Mutating a minibinder against the ribonuclease VapC

The target is the bacterial ribonuclease VapC.

Target sequence: MSWLLDTCILSELARSQPNPHVLGWISGLPNEALFVSVLTLGEIRKEVEKLSQGTRKERLRLWLEHDLVHWFEGRILPVDQGVANQWGELLAMLGRTVPAIDSLLAATALHHGLQLVTRDEKDFAFPGLVVFNPWSFS

Starting binder: GSSSSSLLFLLYFLYYFLYFKPGPSREALVNLRAMVDEALADDDTDDDDKAKFRELRAKVDALIAKYDAAQ

Here is the predicted structure of the unmutated complex.
Amino acid sequence: MSWLLDTCILSELARSQPNPHVLGWISGLPNEALFVSVLTLGEIRKEVEKLSQGTRKERLRLWLEHDLVHWFEGRILPVDQGVANQWGELLAMLGRTVPAIDSLLAATALHHGLQLVTRDEKDFAFPGLVVFNPWSFS
Amino acid sequence: GSSSSSLLFLLYFLYYFLYFKPGPSREALVNLRAMVDEALADDDTDDDDKAKFRELRAKVDALIAKYDAAQ
């Protein structure tokens, strides 16, 4: 069983007091089961680049570019042609405008056969998508 | 501000990254502690964010103590 992490799981882990069900769930998983999108790396990179210039910003750049990337090696999923094709099929099936990042994450999960991990189950009610919400799991 | 909020996000995320990573180096934990201490010393960090950085500092201290006890 393998999971695609939504940005909200990372935001939860960045809280001073993360939800204990989320912590308990993720701590019990092997690293090999956890996947992220390149879009998620882009969101983390945005936060690094918003920092003031200095040694701290450079340390966090290096951590992002080396440590985080190396830890996820092989489990950072690109928006490649396969994901883009899945995305086009999904959008045509829905027939309505949806947020681009959400539908791209959904298409990534669908294309790779992953469960999408999110708090926002209603925002990810897409055909064929398996969603897991560790905030409501006890 | 915005820069302070981004730093808070990143340092808490780095803490949990090190917390879940098998065998973090003591150097990585000390470097995180230094970055939190810098944030606490920065007059531009507002009081709400300083309270959250103080909580993170306590978490980092506990993690270092756990590491040292395992040696």

Every structure and outcome here reflects a computer model's view of the interface, not a laboratory measurement.

Round 1 makes L7F+L10Y in the binder's first helix. Leu7 rests on target Leu51 and Arg56, and Leu10 sits among target Glu47, Val48, Leu51 and Leu60. The predicted outcome is a greatly destabilized complex, so the starting design stays. The variant cannot be placed reliably. Aromatic rings may crowd spaces that fit leucine, though neither mutation can be blamed individually.

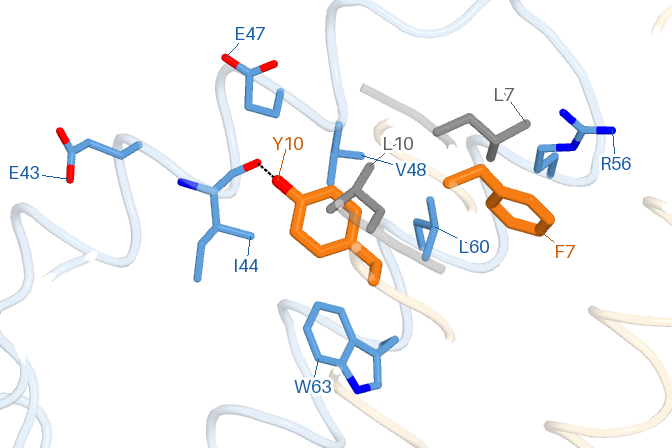
L7F+L10Y near target Glu47, Val48, Arg56 and Leu60, with old side chains gray, new ones orange and target residues blue. In every panel, a dashed line is a polar contact in that particular model; only those that persist from model to model count as bonds in the text.

Round 2 tries F20E at the end of that helix, where Phe20 touches target Leu23, Ile26 and Ser27. Should this mutation be made, recognition of the target is expected to deteriorate sharply, and it is dropped. No dependable arrangement of the complex emerges. A carboxylate is probably costly to bury against this largely nonpolar patch.

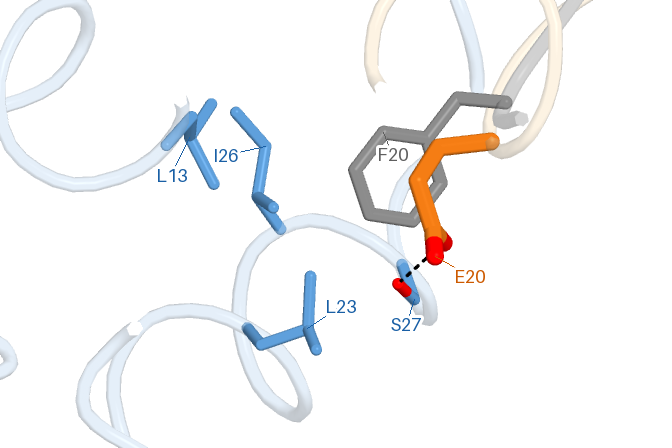
F20E beside target Leu23, Ile26 and Ser27.

Round 3 makes L11T+P22S. Binder Leu11 lies against target Leu60, while Pro22, in the loop after the first helix, grazes target Asn31. In this binder, the pair does not appreciably alter predicted binding and is not kept. Neither new residue holds a steady contact, suggesting that the old contacts contribute little.

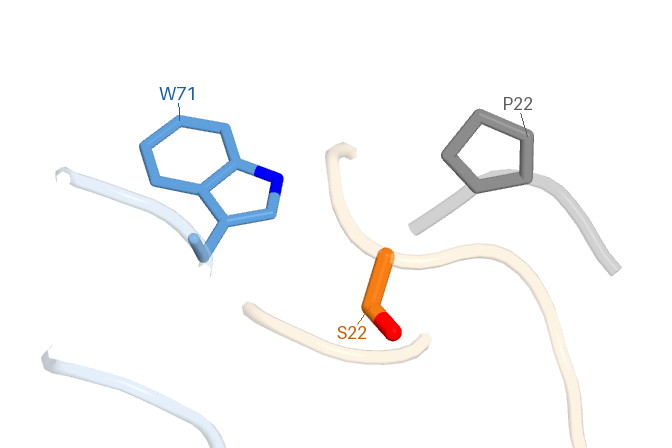
P22S near target Trp71, with the old binder laid onto the new pose.

Round 4 tests L11M+M35V. Binder Leu11 touches target Leu60, and Met35, in the second helix, spans target Arg56, Arg59 and Leu60. The computed effect on binding is strongly unfavorable, and both are discarded. Met11 still meets Leu60 and binder Phe9 gains target Ser11, but Val35 reaches only Arg56. Valine may be too short to cover this patch, although Met11 could share the blame.

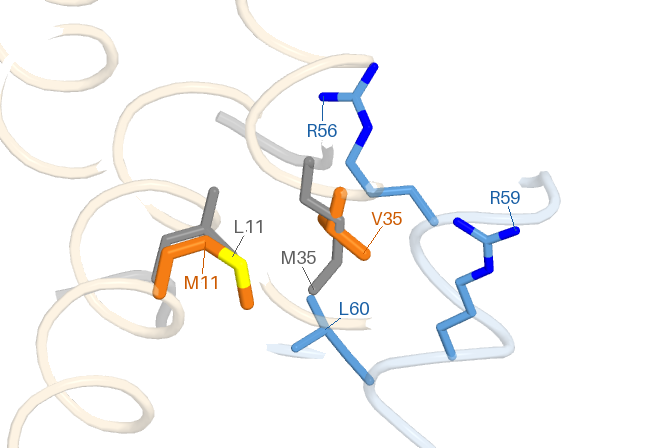
L11M+M35V beside target Arg56, Arg59 and Leu60.

Round 5 makes L7I+F13W. Binder Leu7 meets target Leu51 and Arg56, while Phe13, midway along the first helix, occupies a pocket of target Leu10, Ile44, Trp63 and Leu68. Relative to the best design so far, the variant is predicted to be a much poorer binder and is set aside. Both new residues keep the same partners, while Glu55, in the binder's third helix, loses its hydrogen bond to target Gln17. The contacts do not readily explain so large a decline.

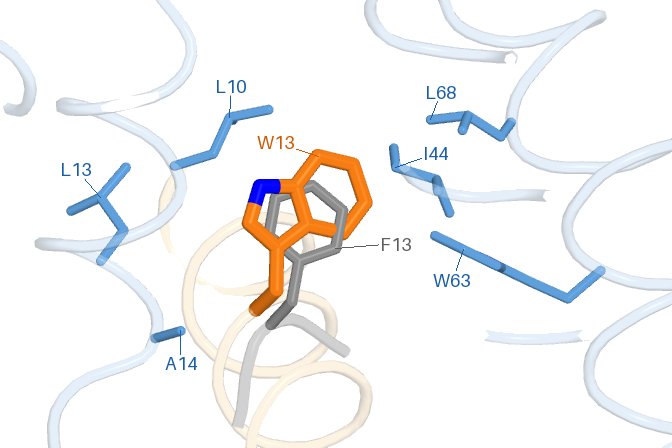
F13W among target Leu10, Ile44, Trp63 and Leu68.

Round 6 tries F9Y+Y12P in the first helix. Binder Phe9 lies on target Ala14 and Glu47, and Tyr12 on target Ala14, Arg15 and Ser16. The modelled outcome is severe destabilization of the complex, and the pair is rejected. The binder's position becomes uncertain. Proline lacks the backbone hydrogen that helical bonding needs, making it a plausible cause, but its effect is not separated from that of Tyr9.

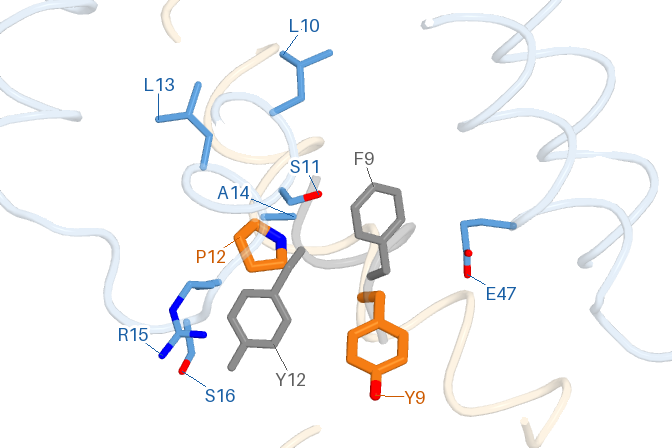
F9Y+Y12P near target Ala14, Arg15, Ser16 and Glu47.

Round 7 makes F9D+Y12P, replacing the same binder rings that meet around target Ala14. With these mutations, recognition is expected to deteriorate greatly, so the starting design remains. Again there is no trustworthy placement. Besides any distortion from proline, Asp9 may be repelled by target Glu47.

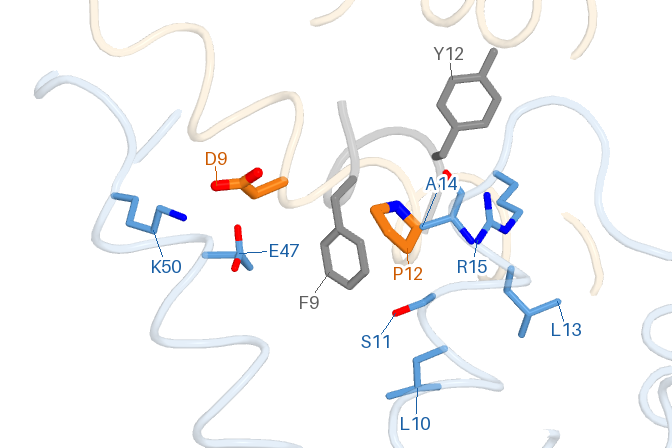
F9D+Y12P laid onto the earlier design's pose, near target Ala14, Arg15, Glu47 and Lys50.

Round 8 tests F13L alone, changing the binder ring that sits among target Leu10, Ile44, Trp63 and Leu68. The mutation boosts predicted binding and gives the new best design so far. The leucine keeps these partners except Leu68, and binder Glu55 moves its hydrogen bond from target Gln17 to Ser16. The pocket may accommodate an aliphatic side chain more comfortably than a ring, which would also fit the result with tryptophan.

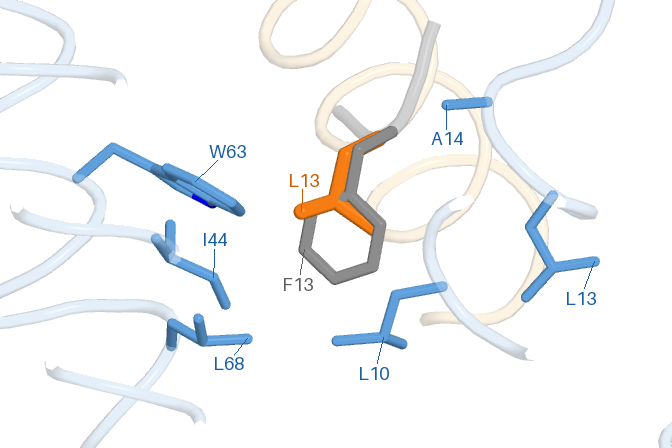
F13L among target Leu10, Ile44, Trp63 and Leu68.

Round 9 makes F9S+F20G. Binder Phe9 touches target Ala14 and Glu47, and Phe20 now rests on target Ile26 and Ser27. The prediction for binding is highly unfavorable, and both phenylalanines stay. The model finds no convincing way to seat the variant. Removing the rings probably sacrifices buried surface, and glycine may also loosen the helix.

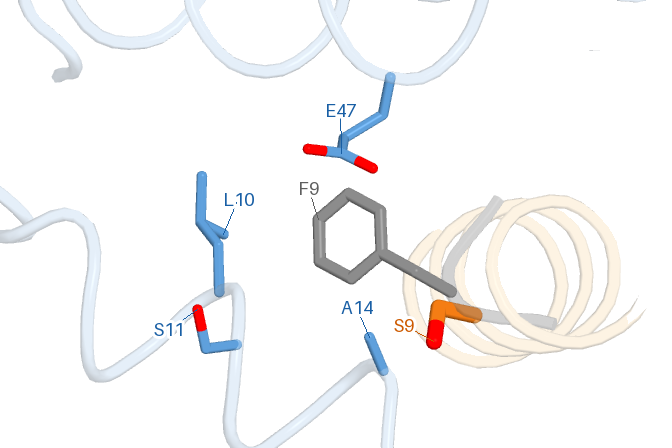
F9S near target Leu10, Ser11, Ala14 and Glu47.

Round 10 tries Y16F+A34D. Binder Tyr16, in the first helix, contacts target Leu13, Pro18 and Leu23, while Ala34, in the second, has no regular partner. Compared with the best design so far, this is predicted to be a better binder, and both mutations are carried forward. Phe16 lies on target Leu13 and Ile26, and Asp34 brushes target Arg59. Binder Leu13 gains target Ala14, and binder Phe17 trades target Trp63 and Asp67 for Phe72. Losing the hydroxyl may suit the nonpolar surroundings, and aspartate may attract the arginine, but their shares are unknown.

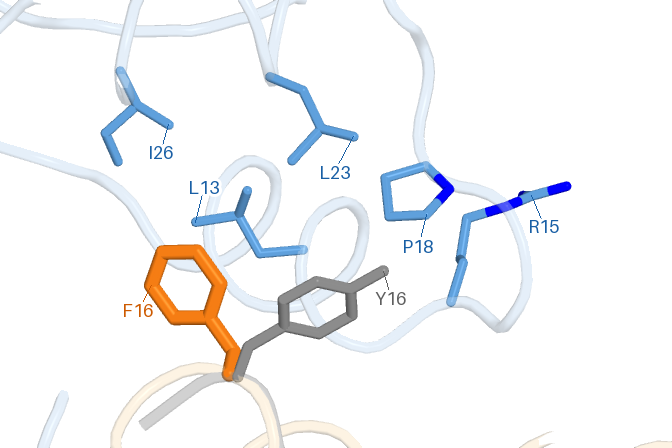
Y16F beside target Leu13, Pro18, Leu23 and Ile26.

Round 11 makes L8A at a position in the binder's first helix with no lasting target contact. The predicted outcome is an essentially unchanged complex, and Leu8 is retained. Alanine also stays clear of the target, which probably explains the tolerance. A salt bridge appears between binder Asp42 and target Arg56 without evident benefit.

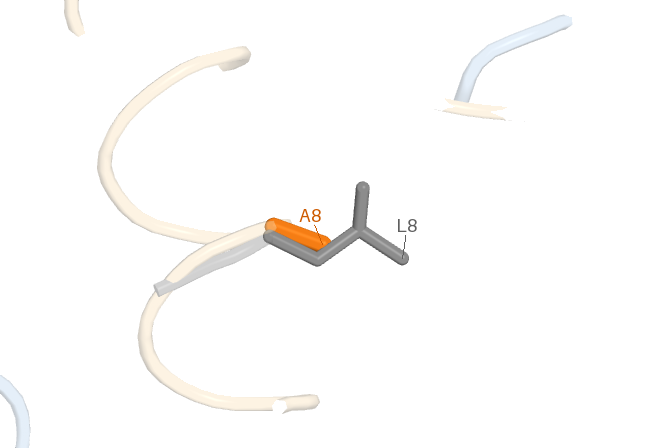
L8A, with no target residue close enough to be drawn.

Round 12 tests L11D+L13V. Binder Leu11 touches target Leu60, and binder Leu13 meets target Ala14, Ile44 and Trp63. Should both be made, predicted recognition deteriorates steeply, so neither is adopted. The variant has no reliable position on the target. Aspartate brings charge beside a hydrophobic residue and valine may underfill the pocket; either could be responsible.

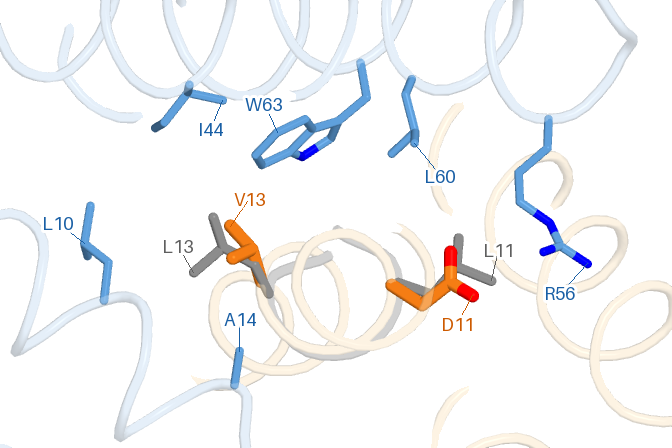
L11D+L13V near target Ala14, Ile44, Leu60 and Trp63.

Round 13 makes Y12N+K52Q. Binder Tyr12 covers target Ala14, Arg15 and Ser16, while Lys52, in the third helix, has no stable contact. The pair leaves modelled binding about the same and is not kept. Asn12 touches target Ala14 and hydrogen bonds to its backbone, and Gln52 bonds to target Ser16. These polar contacts may roughly repay the loss of the ring.

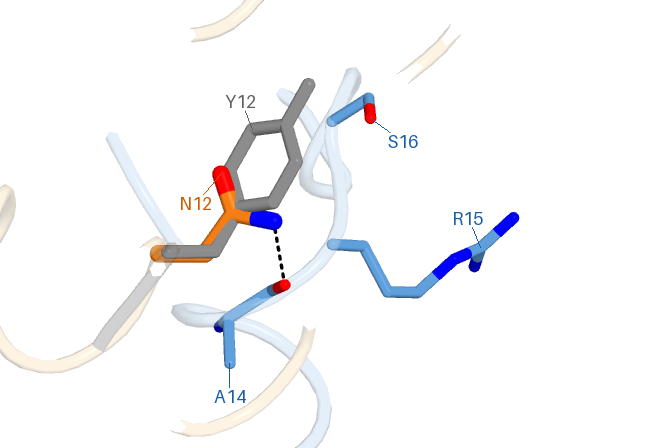
Y12N beside target Ala14, Arg15 and Ser16.

Round 14 tries Y12N+F20R. Binder Tyr12 still covers target Ala14 through Ser16, and Phe20 by now touches only target Ser27. The computed effect on binding is favorable, and the variant becomes the best design so far. Asn12 again bonds to the Ala14 backbone. Arg20 hydrogen bonds to the backbone of target Ile26 and Leu29, also bonds with target Asn31, and lies against Asn31 and Trp71. Binder Phe17 adds a backbone hydrogen bond with that tryptophan. Arginine's reach and hydrogen bond donors plausibly suit the carbonyls exposed where a target helix ends, although neither mutation is tested alone.

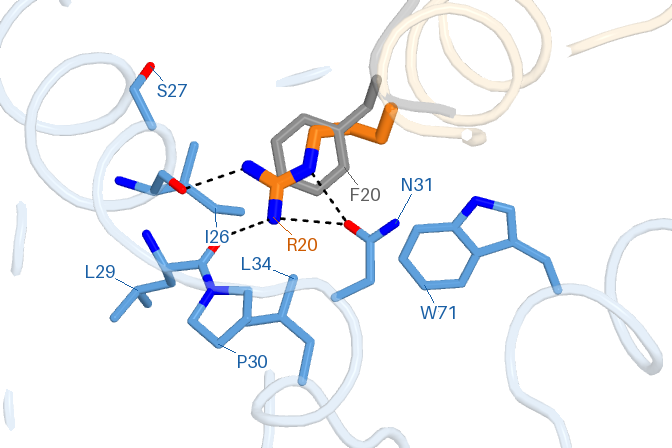
F20R among target Ile26, Leu29, Asn31 and Trp71.

Round 15 makes F16Y, restoring a hydroxyl to the binder ring that rests on target Leu13. Relative to the best design so far, the variant is predicted to be an equivalent binder, and Phe16 stays. Tyrosine keeps the same contact. The hydroxyl seems unimportant here, a caution against crediting round 10 to Y16F alone.

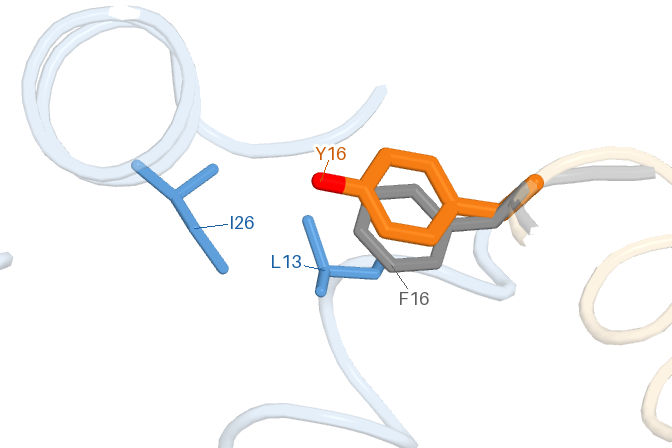
F16Y beside target Leu13 and Ile26.

Round 16 tests N12P, replacing the binder asparagine that bonds to the backbone of target Ala14. The modelled outcome is a much less stable complex, so Asn12 remains. Proline touches Ala14 without the hydrogen bond, while binder Leu10 loses target Leu51 and binder Leu11 loses target Leu60. Since tyrosine serves without that bond, distortion of the helix is the likelier cause, consistent with rounds 6 and 7.

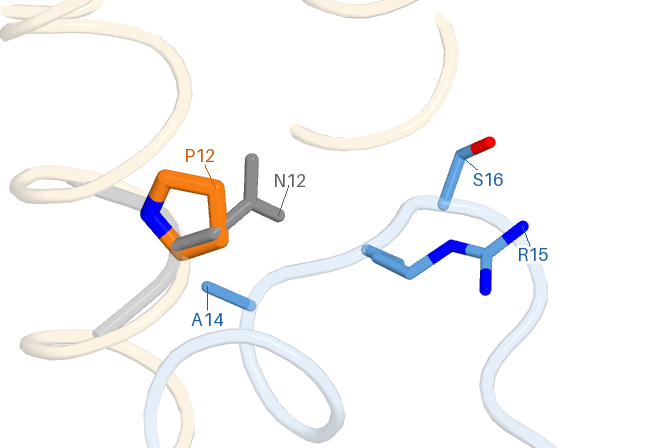
N12P beside target Ala14, Arg15 and Ser16.

Round 17 makes F16A+F17V in the first helix. Binder Phe16 contacts target Leu13, and Phe17 nestles among target Leu68, Trp71 and Phe72. With this pair, recognition is expected to deteriorate, and both rings are retained. Ala16 scarcely reaches target Leu13, and Val17 keeps only Trp71, without the backbone hydrogen bond. The smaller side chains probably leave hydrophobic surface uncovered.

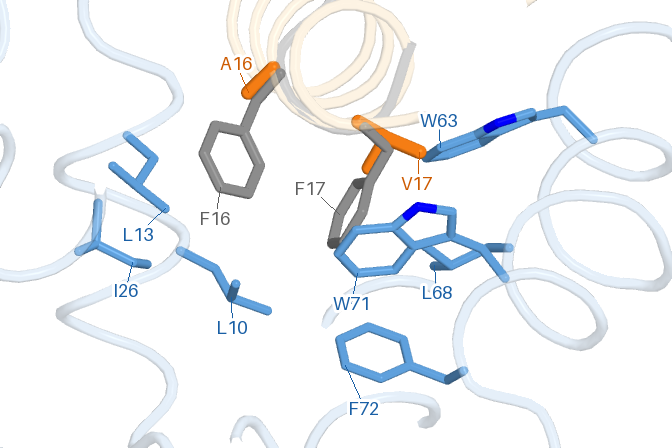
F16A+F17V near target Leu13, Leu68, Trp71 and Phe72.

Round 18 tries L10Y+R20K. Binder Leu10 sits among target Glu47, Val48, Leu51 and Leu60, and Arg20 bonds to target Ile26, Leu29 and Asn31. The pair greatly reduces predicted binding and is discarded. Tyr10 lies against target Ile44, Val48 and Leu60 and bonds to the backbone of Leu60 and Leu64, while binder Ser6 loses its hold on target Glu47. Lys20 keeps the bonds to Leu29 and Asn31 but not Ile26. Binder Phe16 and Phe17 gain target Leu23 and Leu10, respectively. Tyrosine may displace the start of the helix, which would fit round 1, but lysine may also contribute.

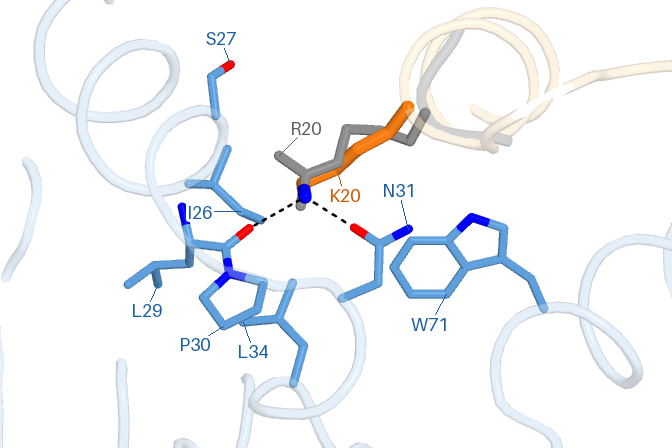
R20K among target Ile26, Leu29, Asn31 and Trp71.

The best design overall comes from round 14 and carries Y12N+F13L+Y16F+F20R+A34D. It is predicted to bind far better than the starting design, and its interface is modelled with confidence.

Final binder: GSSSSSLLFLLNLLYFFLYRKPGPSREALVNLRDMVDEALADDDTDDDDKAKFRELRAKVDALIAKYDAAQ

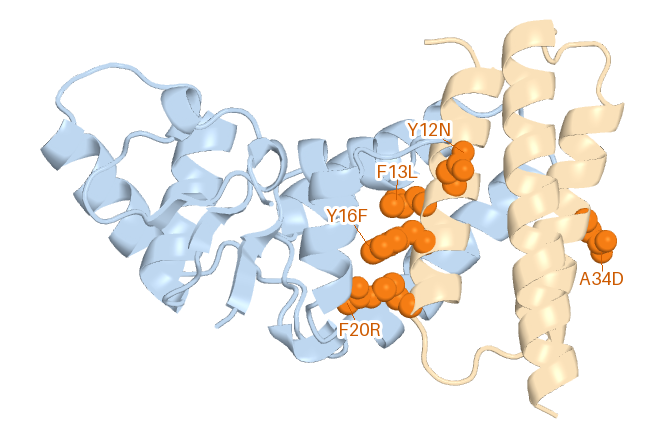
The whole final complex, with the target pale blue, the binder pale orange and side chains that differ from the start as orange spheres.

For this target, the predictions favor an unbroken first helix with a mostly hydrophobic face. Binder Leu7 and Leu10 cover the area around target Leu51, Phe9 lies between target Ala14 and Glu47, and Met35 reaches from the second helix to target Arg56, Arg59 and Leu60. At binder position 13, leucine is preferred to phenylalanine against target Ile44 and Trp63. Position 16 accepts phenylalanine or tyrosine, and phenylalanine at 17 suits target Leu68, Trp71 and Phe72.

Around this core, the favored design reaches target backbone with polar side chains, Asn12 to Ala14 and Arg20 to Ile26 and Leu29. Binder position 8 tolerates alanine, and threonine at 11 is tolerated together with serine at 22. The predictions argue most directly against proline at 12 and glutamate at 20. On the weaker evidence of paired mutations, they also discourage tyrosine at 10, aspartate at 11, tryptophan or valine at 13, and small side chains at 9, 16, 17, 20 and 35.